# Shaping a minibinder for a staphylococcal sigma factor

The target is a sigma-70 family RNA polymerase sigma factor from Staphylococcus, or possibly one domain of it. Proteins of this family help RNA polymerase recognize promoters.

Target sequence: MRYDKATVKEFILNYHKTINSSDAYNEDIDIDDFFNVNDQAETHDIDNNIEESIFYNELEAVVERVATEKEHNLFLLLCNGVSFEKAGSIFGVKEARAKQMLNKLLDKLELV

The starting design, a helical minibinder of 83 residues: MRELIRLLRRLERIVPTGDRREILESIEELIDEARAHGDRRAVDILQFMYDTAEGGAGRSRRLVAVLIRIMLRQLEEEERAAQ

Structure prediction before any mutation:
Amino acid sequence: MRYDKATVKEFILNYHKTINSSDAYNEDIDIDDFFNVNDQAETHDIDNNIEESIFYNELEAVVERVATEKEHNLFLLLCNGVSFEKAGSIFGVKEARAKQMLNKLLDKLELV
Amino acid sequence: MRELIRLLRRLERIVPTGDRREILESIEELIDEARAHGDRRAVDILQFMYDTAEGGAGRSRRLVAVLIRIMLRQLEEEERAAQ
Repeated sequence: MRYDKATVKEFILNYHKTINSSDAYNEDIDIDDFFNVNDQAETHDIDNNIEESIFYNELEAVVERVATEKEHNLFLLLCNGVSFEKAGSIFGVKEARAKQMLNKLLDKLELV
Repeated sequence: MRELIRLLRRLERIVPTGDRREILESIEELIDEARAHGDRRAVDILQFMYDTAEGGAGRSRRLVAVLIRIMLRQLEEEERAAQ
């Protein structure tokens, strides 16, 4: 299946929200602890997100194969909700460069 | 630089199952080492990692693991280039 740039970009930038939305039902309960290790609950609401998890795993495998290491790491940061500004800081580049890096990755994915 | 890489690899092994205190203590050790070497960018990334681990939700382990991977590759490339 071809990876459309707009569709993939939207997925990457919003994937963290999909995972966090399964956690939204528990926001009335304070579970912001890093070590809230619930082996069953920590797998997210997998039944509601199975298609997204499958797509993510397939996409990440392709990214690992075709992207530079920096592009792969940017993908991982963005999918975890890190902003372009912060991702740029982590790579030692400006926000605009981080956006260009994502665009280059999207070009590669479209050609798969 | 080699000591920072060694400490990062140790932390990488701890993160999947370690408790918060163990992980935070390891990050503090890394921050001290990065400061001793004057590596300001490493300090900034490690501070972000610490903040993520201290106050983060249940997926903070994954973000910490990603940050470790990024730092390891950058430091290993720097070490290679310095040879």

The site on the target is mostly helical. It includes hydrophobic residues such as Leu76, Leu77, Ile90, Phe91 and the loop residue Val82, alongside polar Glu69, His72, Asn73, Asn80 and Lys86. Ile19, Asn20, Phe34 and Phe35 contribute from earlier in the chain. The binder faces this surface with helices 2, 3 and 4 and the loop leading into helix 4.

Every structure here is a model, and every verdict on binding is a prediction drawn from that model, not a measurement. Each step mutates the baseline, meaning the best design so far, and is compared with it. Mutations always refer to the binder.

## Step 1

F48W, L63T and I70L together sharply reduce predicted binding. In the baseline, binder Phe48 rests on target Lys86 and Ile90, and Leu63 on target Val82. Binder Ile70 nestles among the target's Asn73, Leu77, Ile90 and Phe91. The variant has no reliable docked position, so its contacts cannot be read. Reshaping three packing residues at once may be too much, and the starting design stays.

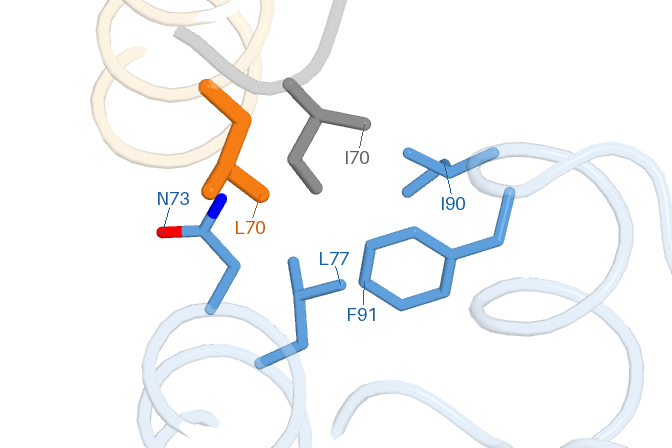
I70L beside target Asn73, Leu77, Ile90 and Phe91, with the old side chain in gray, the new one in orange and target residues in blue. These views use one predicted model apiece and draw its polar contacts as dashes; the text follows the consensus of the predictions, so the two can differ.

## Step 2

D19Y, I45F and T52R are disfavored by the calculation. Binder loop residue 19 loses its faint touch on target Phe35, and position 52 makes no lasting contact in either form. Phe45, in helix 3, still lies against target Ile90, but the binder shifts: its Leu67 stops packing on target Ile90 and its Ile70 on target Phe91. The larger ring may be nudging helix 4 away.

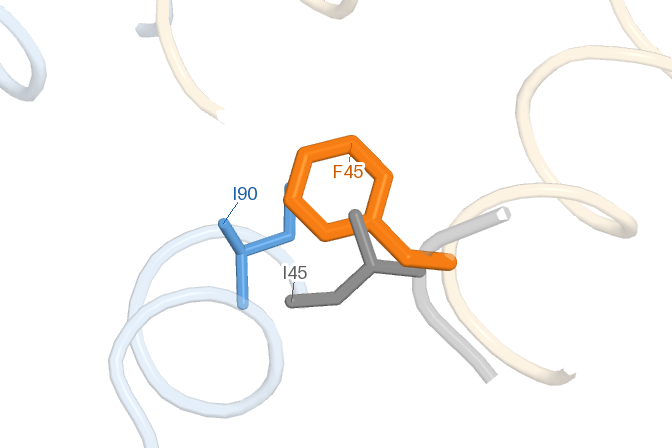
I45F next to target Ile90.

## Step 3

With G56Y, L67Y and R69M, the design is predicted to bind far more weakly and finds no dependable placement. Previously, binder Gly56 grazes target Phe34, Leu67 packs against target Ile90, and Arg69 skims target His72, Asn73 and Leu76. Either tyrosine could crowd the interface, and replacing glycine also restricts the loop's backbone.

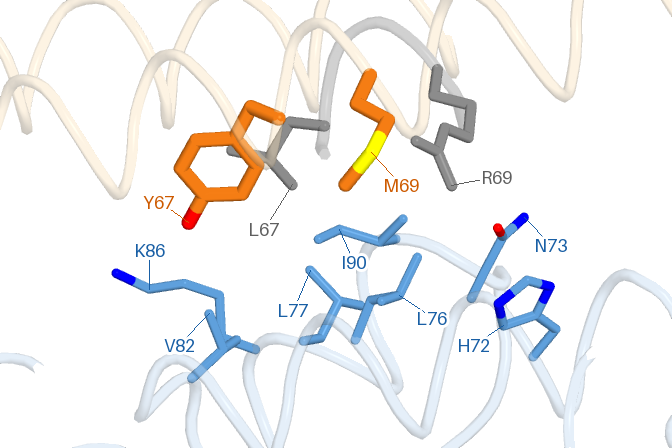
L67Y and R69M with target His72, Asn73, Leu76, Leu77, Val82, Lys86 and Ile90.

## Step 4

R61P, L63A and R69E, all in helix 4, are predicted to diminish binding greatly. The model no longer settles on a complex. Proline removes the arginine that lay across target Phe34 and Phe35, alanine offers less surface to target Val82, and glutamate reverses a charge near the target's His72. Any of these could contribute.

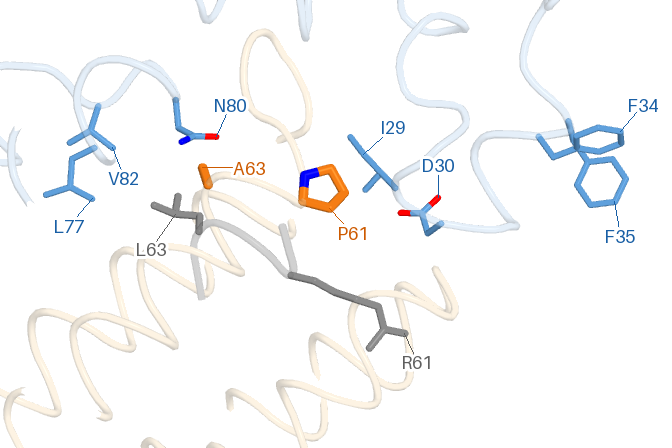
L63A and R61P with target Ile29, Asp30, Phe34, Phe35, Leu77, Asn80 and Val82.

## Step 5

The calculation strongly disfavors G56A, G58L and I70M, giving no trustworthy binding arrangement. The binder's two loop glycines only brush the target around Phe34, but they may allow a turn that other residues find difficult. Methionine, meanwhile, puts a flexible, unbranched chain where compact Ile70 meets target Leu77, Ile90 and Phe91.

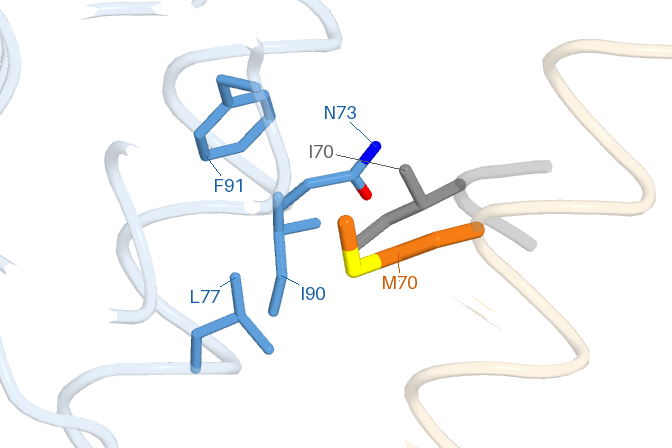
I70M among target Asn73, Leu77, Ile90 and Phe91.

## Step 6

After R20K, L63N and R69H, predicted binding is reduced. In helix 2, binder Lys20 keeps arginine's contact with target Phe34 but not with Phe35. Asn63 lies against target Asn80 instead of Val82, and His69 only grazes target Glu69 and Asn73. Thinner hydrophobic packing is a plausible cause, and the baseline is still the starting design.

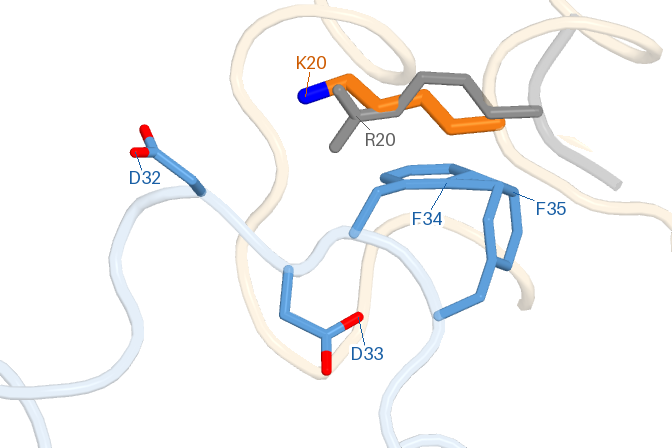
R20K near target Asp32, Asp33, Phe34 and Phe35.

## Step 7

Combining L67R, I70L and E77A brings a large drop in predicted binding, with no credible docking. Removing binder Glu77 should relieve its repulsion with target Glu69, but any benefit is hidden. Arg67 puts a charge where leucine met the target's nonpolar Ile90, and Leu70 moves the branch point of a closely surrounded side chain.

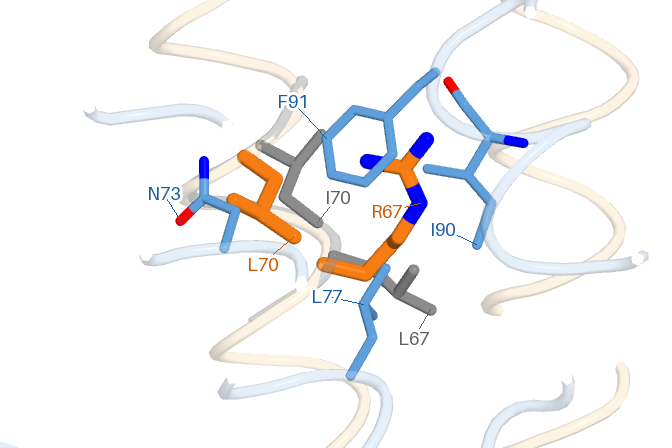
I70L and L67R laid onto the earlier design's pose, with target Asn73, Leu77, Ile90 and Phe91.

## Step 8

The variant carrying F48D, L63R and L67A is predicted to bind much more weakly. Three binder side chains that covered target Val82, Ile90 and part of Lys86 become charged or small, and the model cannot place the binder with confidence. Aspartate might pair with the target's lysine, but it is a poor substitute for a ring against isoleucine.

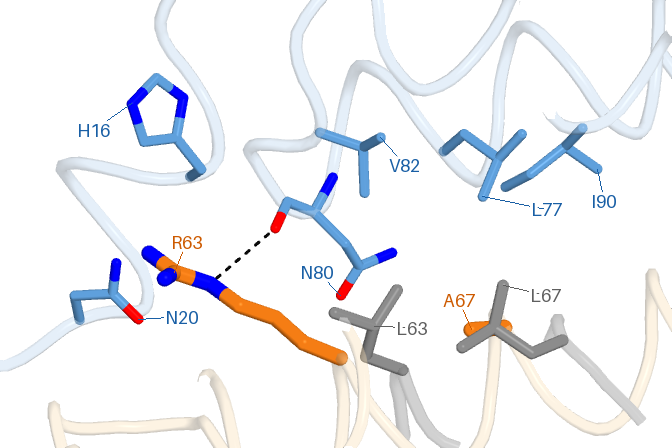
L63R and L67A with target His16, Asn20, Leu77, Asn80, Val82 and Ile90.

## Step 9

F48L alone leaves predicted binding essentially unchanged. The smaller side chain on helix 3 still packs against target Lys86 but no longer against Ile90. The binder shifts, and its Leu67 also stops packing on target Ile90. The contacts don't explain why these losses cost so little, but a ring is evidently not essential here. The baseline keeps Phe48.

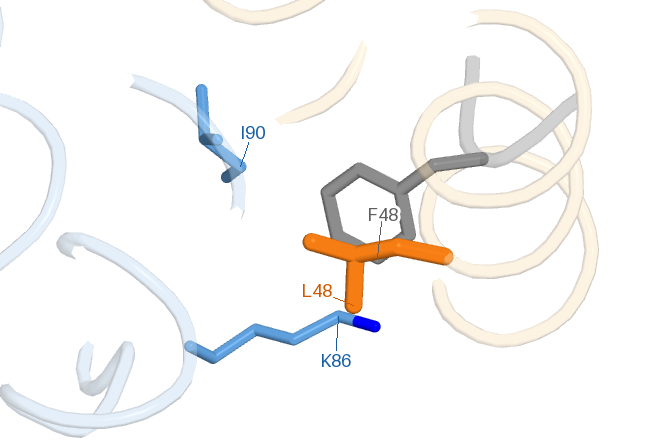
F48L beside target Lys86 and Ile90.

## Step 10

R59N is predicted to boost binding. This binder residue sits in the loop just before helix 4, where arginine packs against target Ile19. Asparagine preserves that contact and adds a hydrogen bond to the backbone of target Asn80 as the binder repositions. The gain belongs to this single mutation, perhaps because a short, neutral amide fits here better than a long, charged chain. R59N enters the baseline.

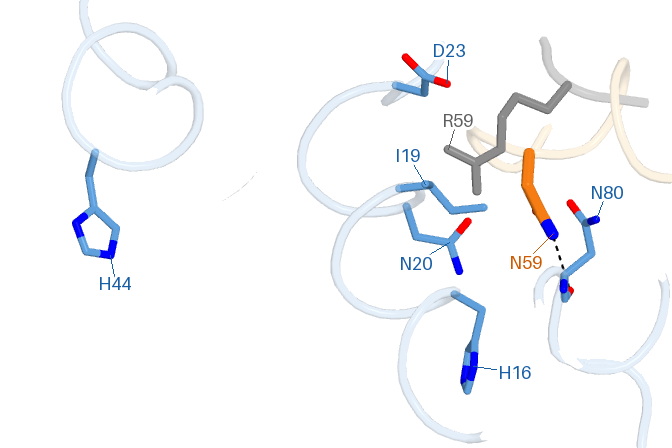
R59N with target His16, Ile19, Asn20, Asp23, His44 and Asn80.

## Step 11

F48R, L63G and L67F cut predicted binding steeply, leaving the binder without a well-defined position. In the new baseline, binder Phe48 spans target Val82, Lys86 and Ile90, Leu63 covers target Asn80 and Val82, and Leu67 only brushes target Leu77 and Ile90. Arginine may repel the target's lysine, glycine removes packing and tends to loosen helices, and phenylalanine adds bulk.

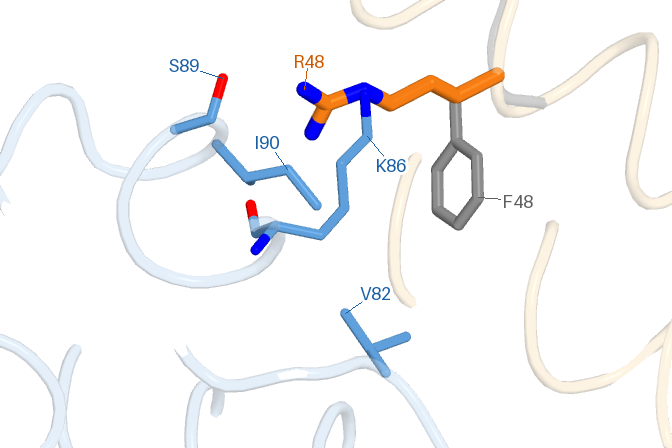
F48R laid onto the earlier design's pose, with target Val82, Lys86, Ser89 and Ile90.

## Step 12

N59T, R62H and I70R are heavily disfavored by the calculation, and no convincing complex emerges. Threonine replaces the amide that bonded to target Asn80, while histidine replaces an arginine with only glancing contacts at target Ile19 and Asn80. Arg70 is the likeliest culprit on chemical grounds, since it brings a charge to the target's Leu77, Ile90 and Phe91.

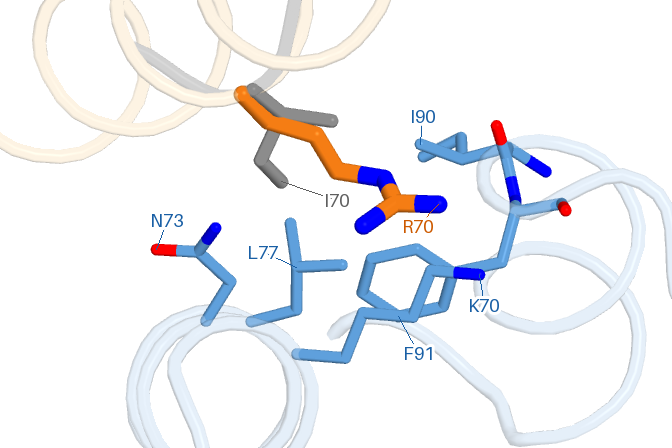
I70R laid onto the earlier design's pose, with target Lys70, Asn73, Leu77, Ile90 and Phe91.

## Step 13

With E25R, R41H and A57P, predicted binding is improved. In helix 3, binder Arg41 had hydrogen-bonded to the backbone of target Ile90 and Phe91. His41 keeps the Ile90 bond and also packs against that residue. Pro57 lightly touches target Asn20 and may stiffen the binder's loop, while position 25 stays out of steady contact.

Binder Asn59 loses its bond to target Asn80, so that particular bond appears dispensable. No mutation can be credited separately, and all three carry forward.

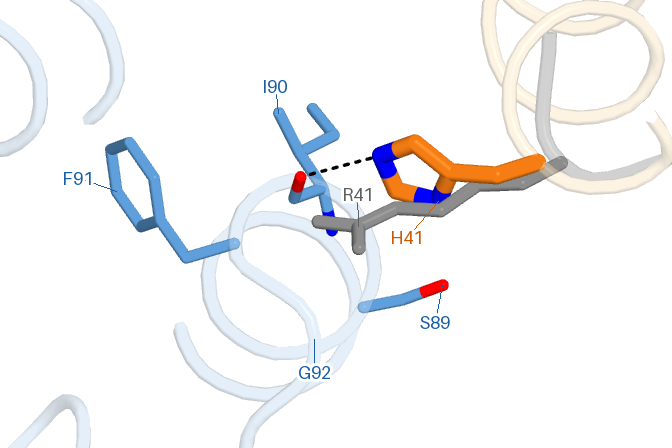
R41H beside target Ser89, Ile90, Phe91 and Gly92.

## Step 14

Predicted binding falls a long way with P16M, R69T and I70F, and the docking becomes uncertain. Binder Pro16 is a loop residue with no regular target contact. Arg69, however, hydrogen-bonds to target His72 in this baseline, and threonine is probably too short to do so. Phe70 may also be too broad for the space isoleucine occupies.

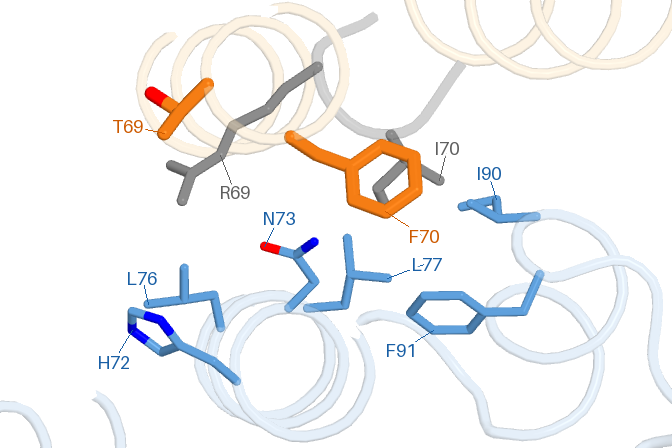
I70F and R69T with target His72, Asn73, Leu76, Leu77, Ile90 and Phe91.

## Step 15

F48W, N59W and L63H yield a design predicted to bind far more weakly, with no reliable orientation on the target. Binder Asn59, which here packs on target Ile19 and hydrogen-bonds to Asn20, gives way to the largest side chain. Positions 48 and 63, both against target Val82, gain bulk or rigidity too, so crowding is a reasonable guess.

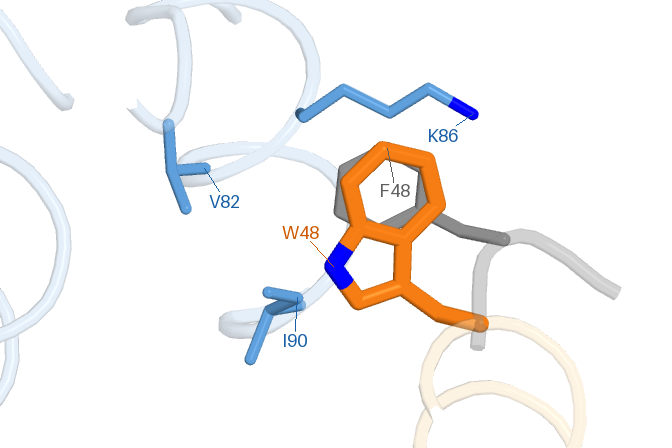
F48W near target Val82, Lys86 and Ile90.

## Step 16

F48M, P57F and R69N are predicted to diminish binding substantially. Binder Met48 holds target Lys86 and Ile90 but loses Val82, and Phe57 has no persistent contact. Asn69 gives up arginine's bond to target His72 and merely grazes Asn73. Binder Leu63 also stops packing on target Asn80. Although binder Asn59 gains hydrogen bonds to target Asn20 and Asn80, they apparently cannot compensate.

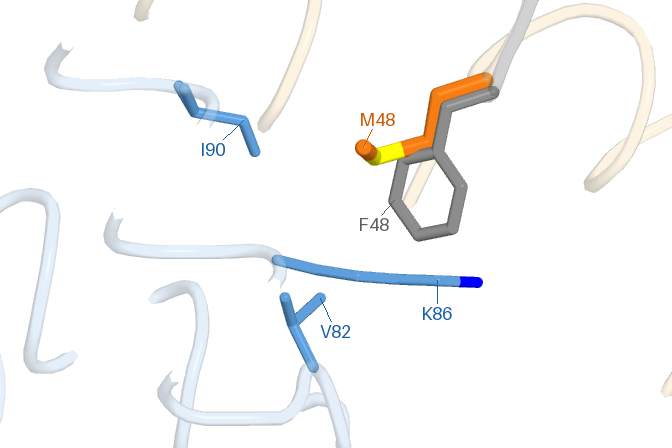
F48M near target Val82, Lys86 and Ile90.

## Step 17

The design with R62T, R73A and E79L, all in helix 4, is predicted to bind more tightly. Binder Arg62 gives up a salt bridge with target Asp23, and Arg73 gives up another with target Glu69. Thr62 just brushes target Asn80, Ala73 just brushes target Glu69, and position 79 has no steady contact before or after.

Binder Arg69 now packs against target Asn73, though the contacts don't fully explain the gain. Exposed salt bridges often contribute little because water competes for both charges. All three mutations join the baseline.

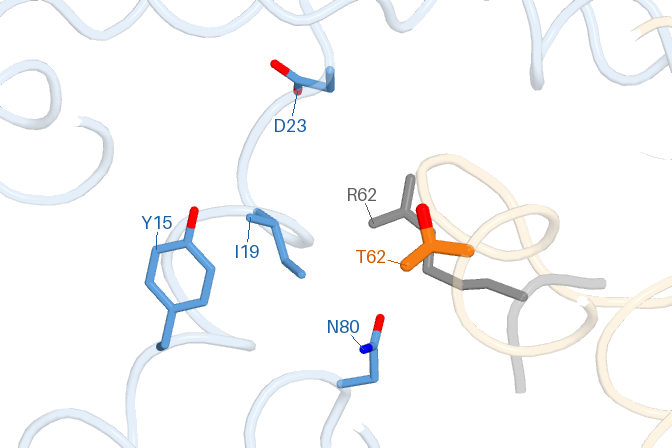
R62T with target Tyr15, Ile19, Asp23 and Asn80.

## Step 18

L63K on its own is disfavored by the calculation. Lysine still packs against target Asn80 and Val82, as leucine does, but binder Arg69 stops packing on target Asn73. The hydrocarbon stem of lysine can mimic some of leucine's contacts, yet its charged tip probably suits the neighborhood of target Val82 less well. Leu63 stays.

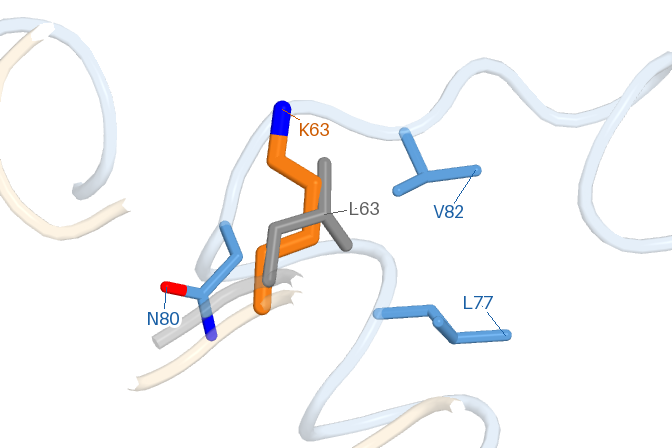
L63K beside target Leu77, Asn80 and Val82.

## Step 19

I45N, T52V and L63I leave predicted binding about level. Binder Asn45 trades packing on target Ile90 for a hydrogen bond to its backbone, Ile63 retains target Asn80 and Val82, and position 52 remains out of steady contact.

As the binder shifts, its Asn59 gains hydrogen bonds to target Asn80 and its Thr62 packs there. In exchange, binder Phe48 loses target Val82, and Arg69 loses its bond to target His72 and its packing on Asn73. These effects seem to cancel, and the baseline stands.

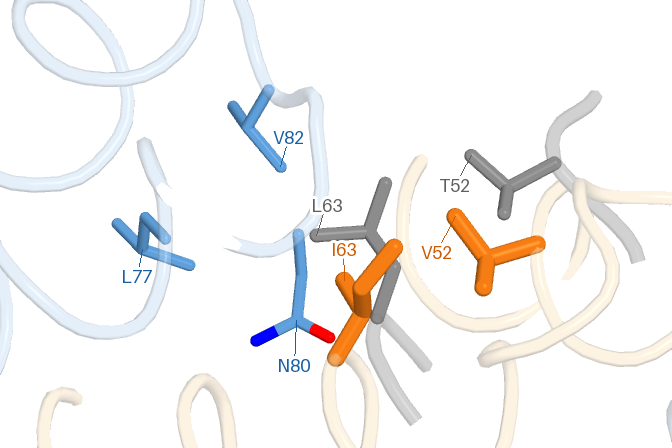
L63I and T52V with target Leu77, Asn80 and Val82.

## The resulting design

The best design is the one from step 17, carrying E25R, R41H, A57P, R59N, R62T, R73A and E79L. It is predicted to bind far more tightly than the starting design, and its interface is modeled with confidence.

Final sequence: MRELIRLLRRLERIVPTGDRREILRSIEELIDEARAHGDRHAVDILQFMYDTAEGGPGNSRTLVAVLIRIMLAQLEEELRAAQ

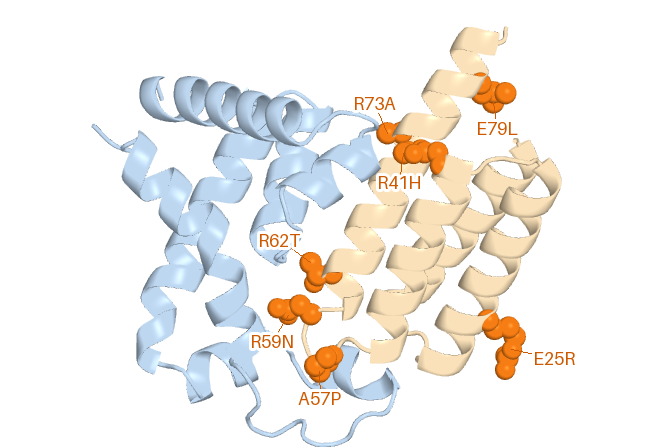
The whole final complex, with the target in pale blue, the binder in pale orange and side chains that differ from the start as orange spheres.

## What this target wants

The predictions favor a well-fitted hydrophobic center on helix 4. Binder Ile70 sits among target Asn73, Leu77, Ile90 and Phe91, with Val66 against target Leu76 and Leu77. Every variant that replaces Ile70 or Leu67 loses its reliable docking, although each has other mutations too. Position 63 appears to prefer a branched aliphatic side chain against target Asn80 and Val82: leucine fits, isoleucine is tolerated in combination, and lysine is disfavored.

On helix 3, binder Ile45 and Phe48 cover target Ile90, with Phe48 extending to target Val82 and Lys86. Leucine is acceptable at 48, while variants with tryptophan, methionine or a charge there fare badly.

Around this center, the models favor polar side chains of suitable reach. Binder His41 and Gln74 hydrogen-bond to the backbone of target Ile90, and Asn59 outperforms arginine beside target Ile19. Binder Arg69 bonds to target His72 and Asn73, and every combination replacing it is disfavored.

The calculations argue against adding bulk or charge at the hydrophobic center, or stripping its side chains away. They also give little reason to chase peripheral salt bridges, since the best design does without those to target Asp23 and Glu69.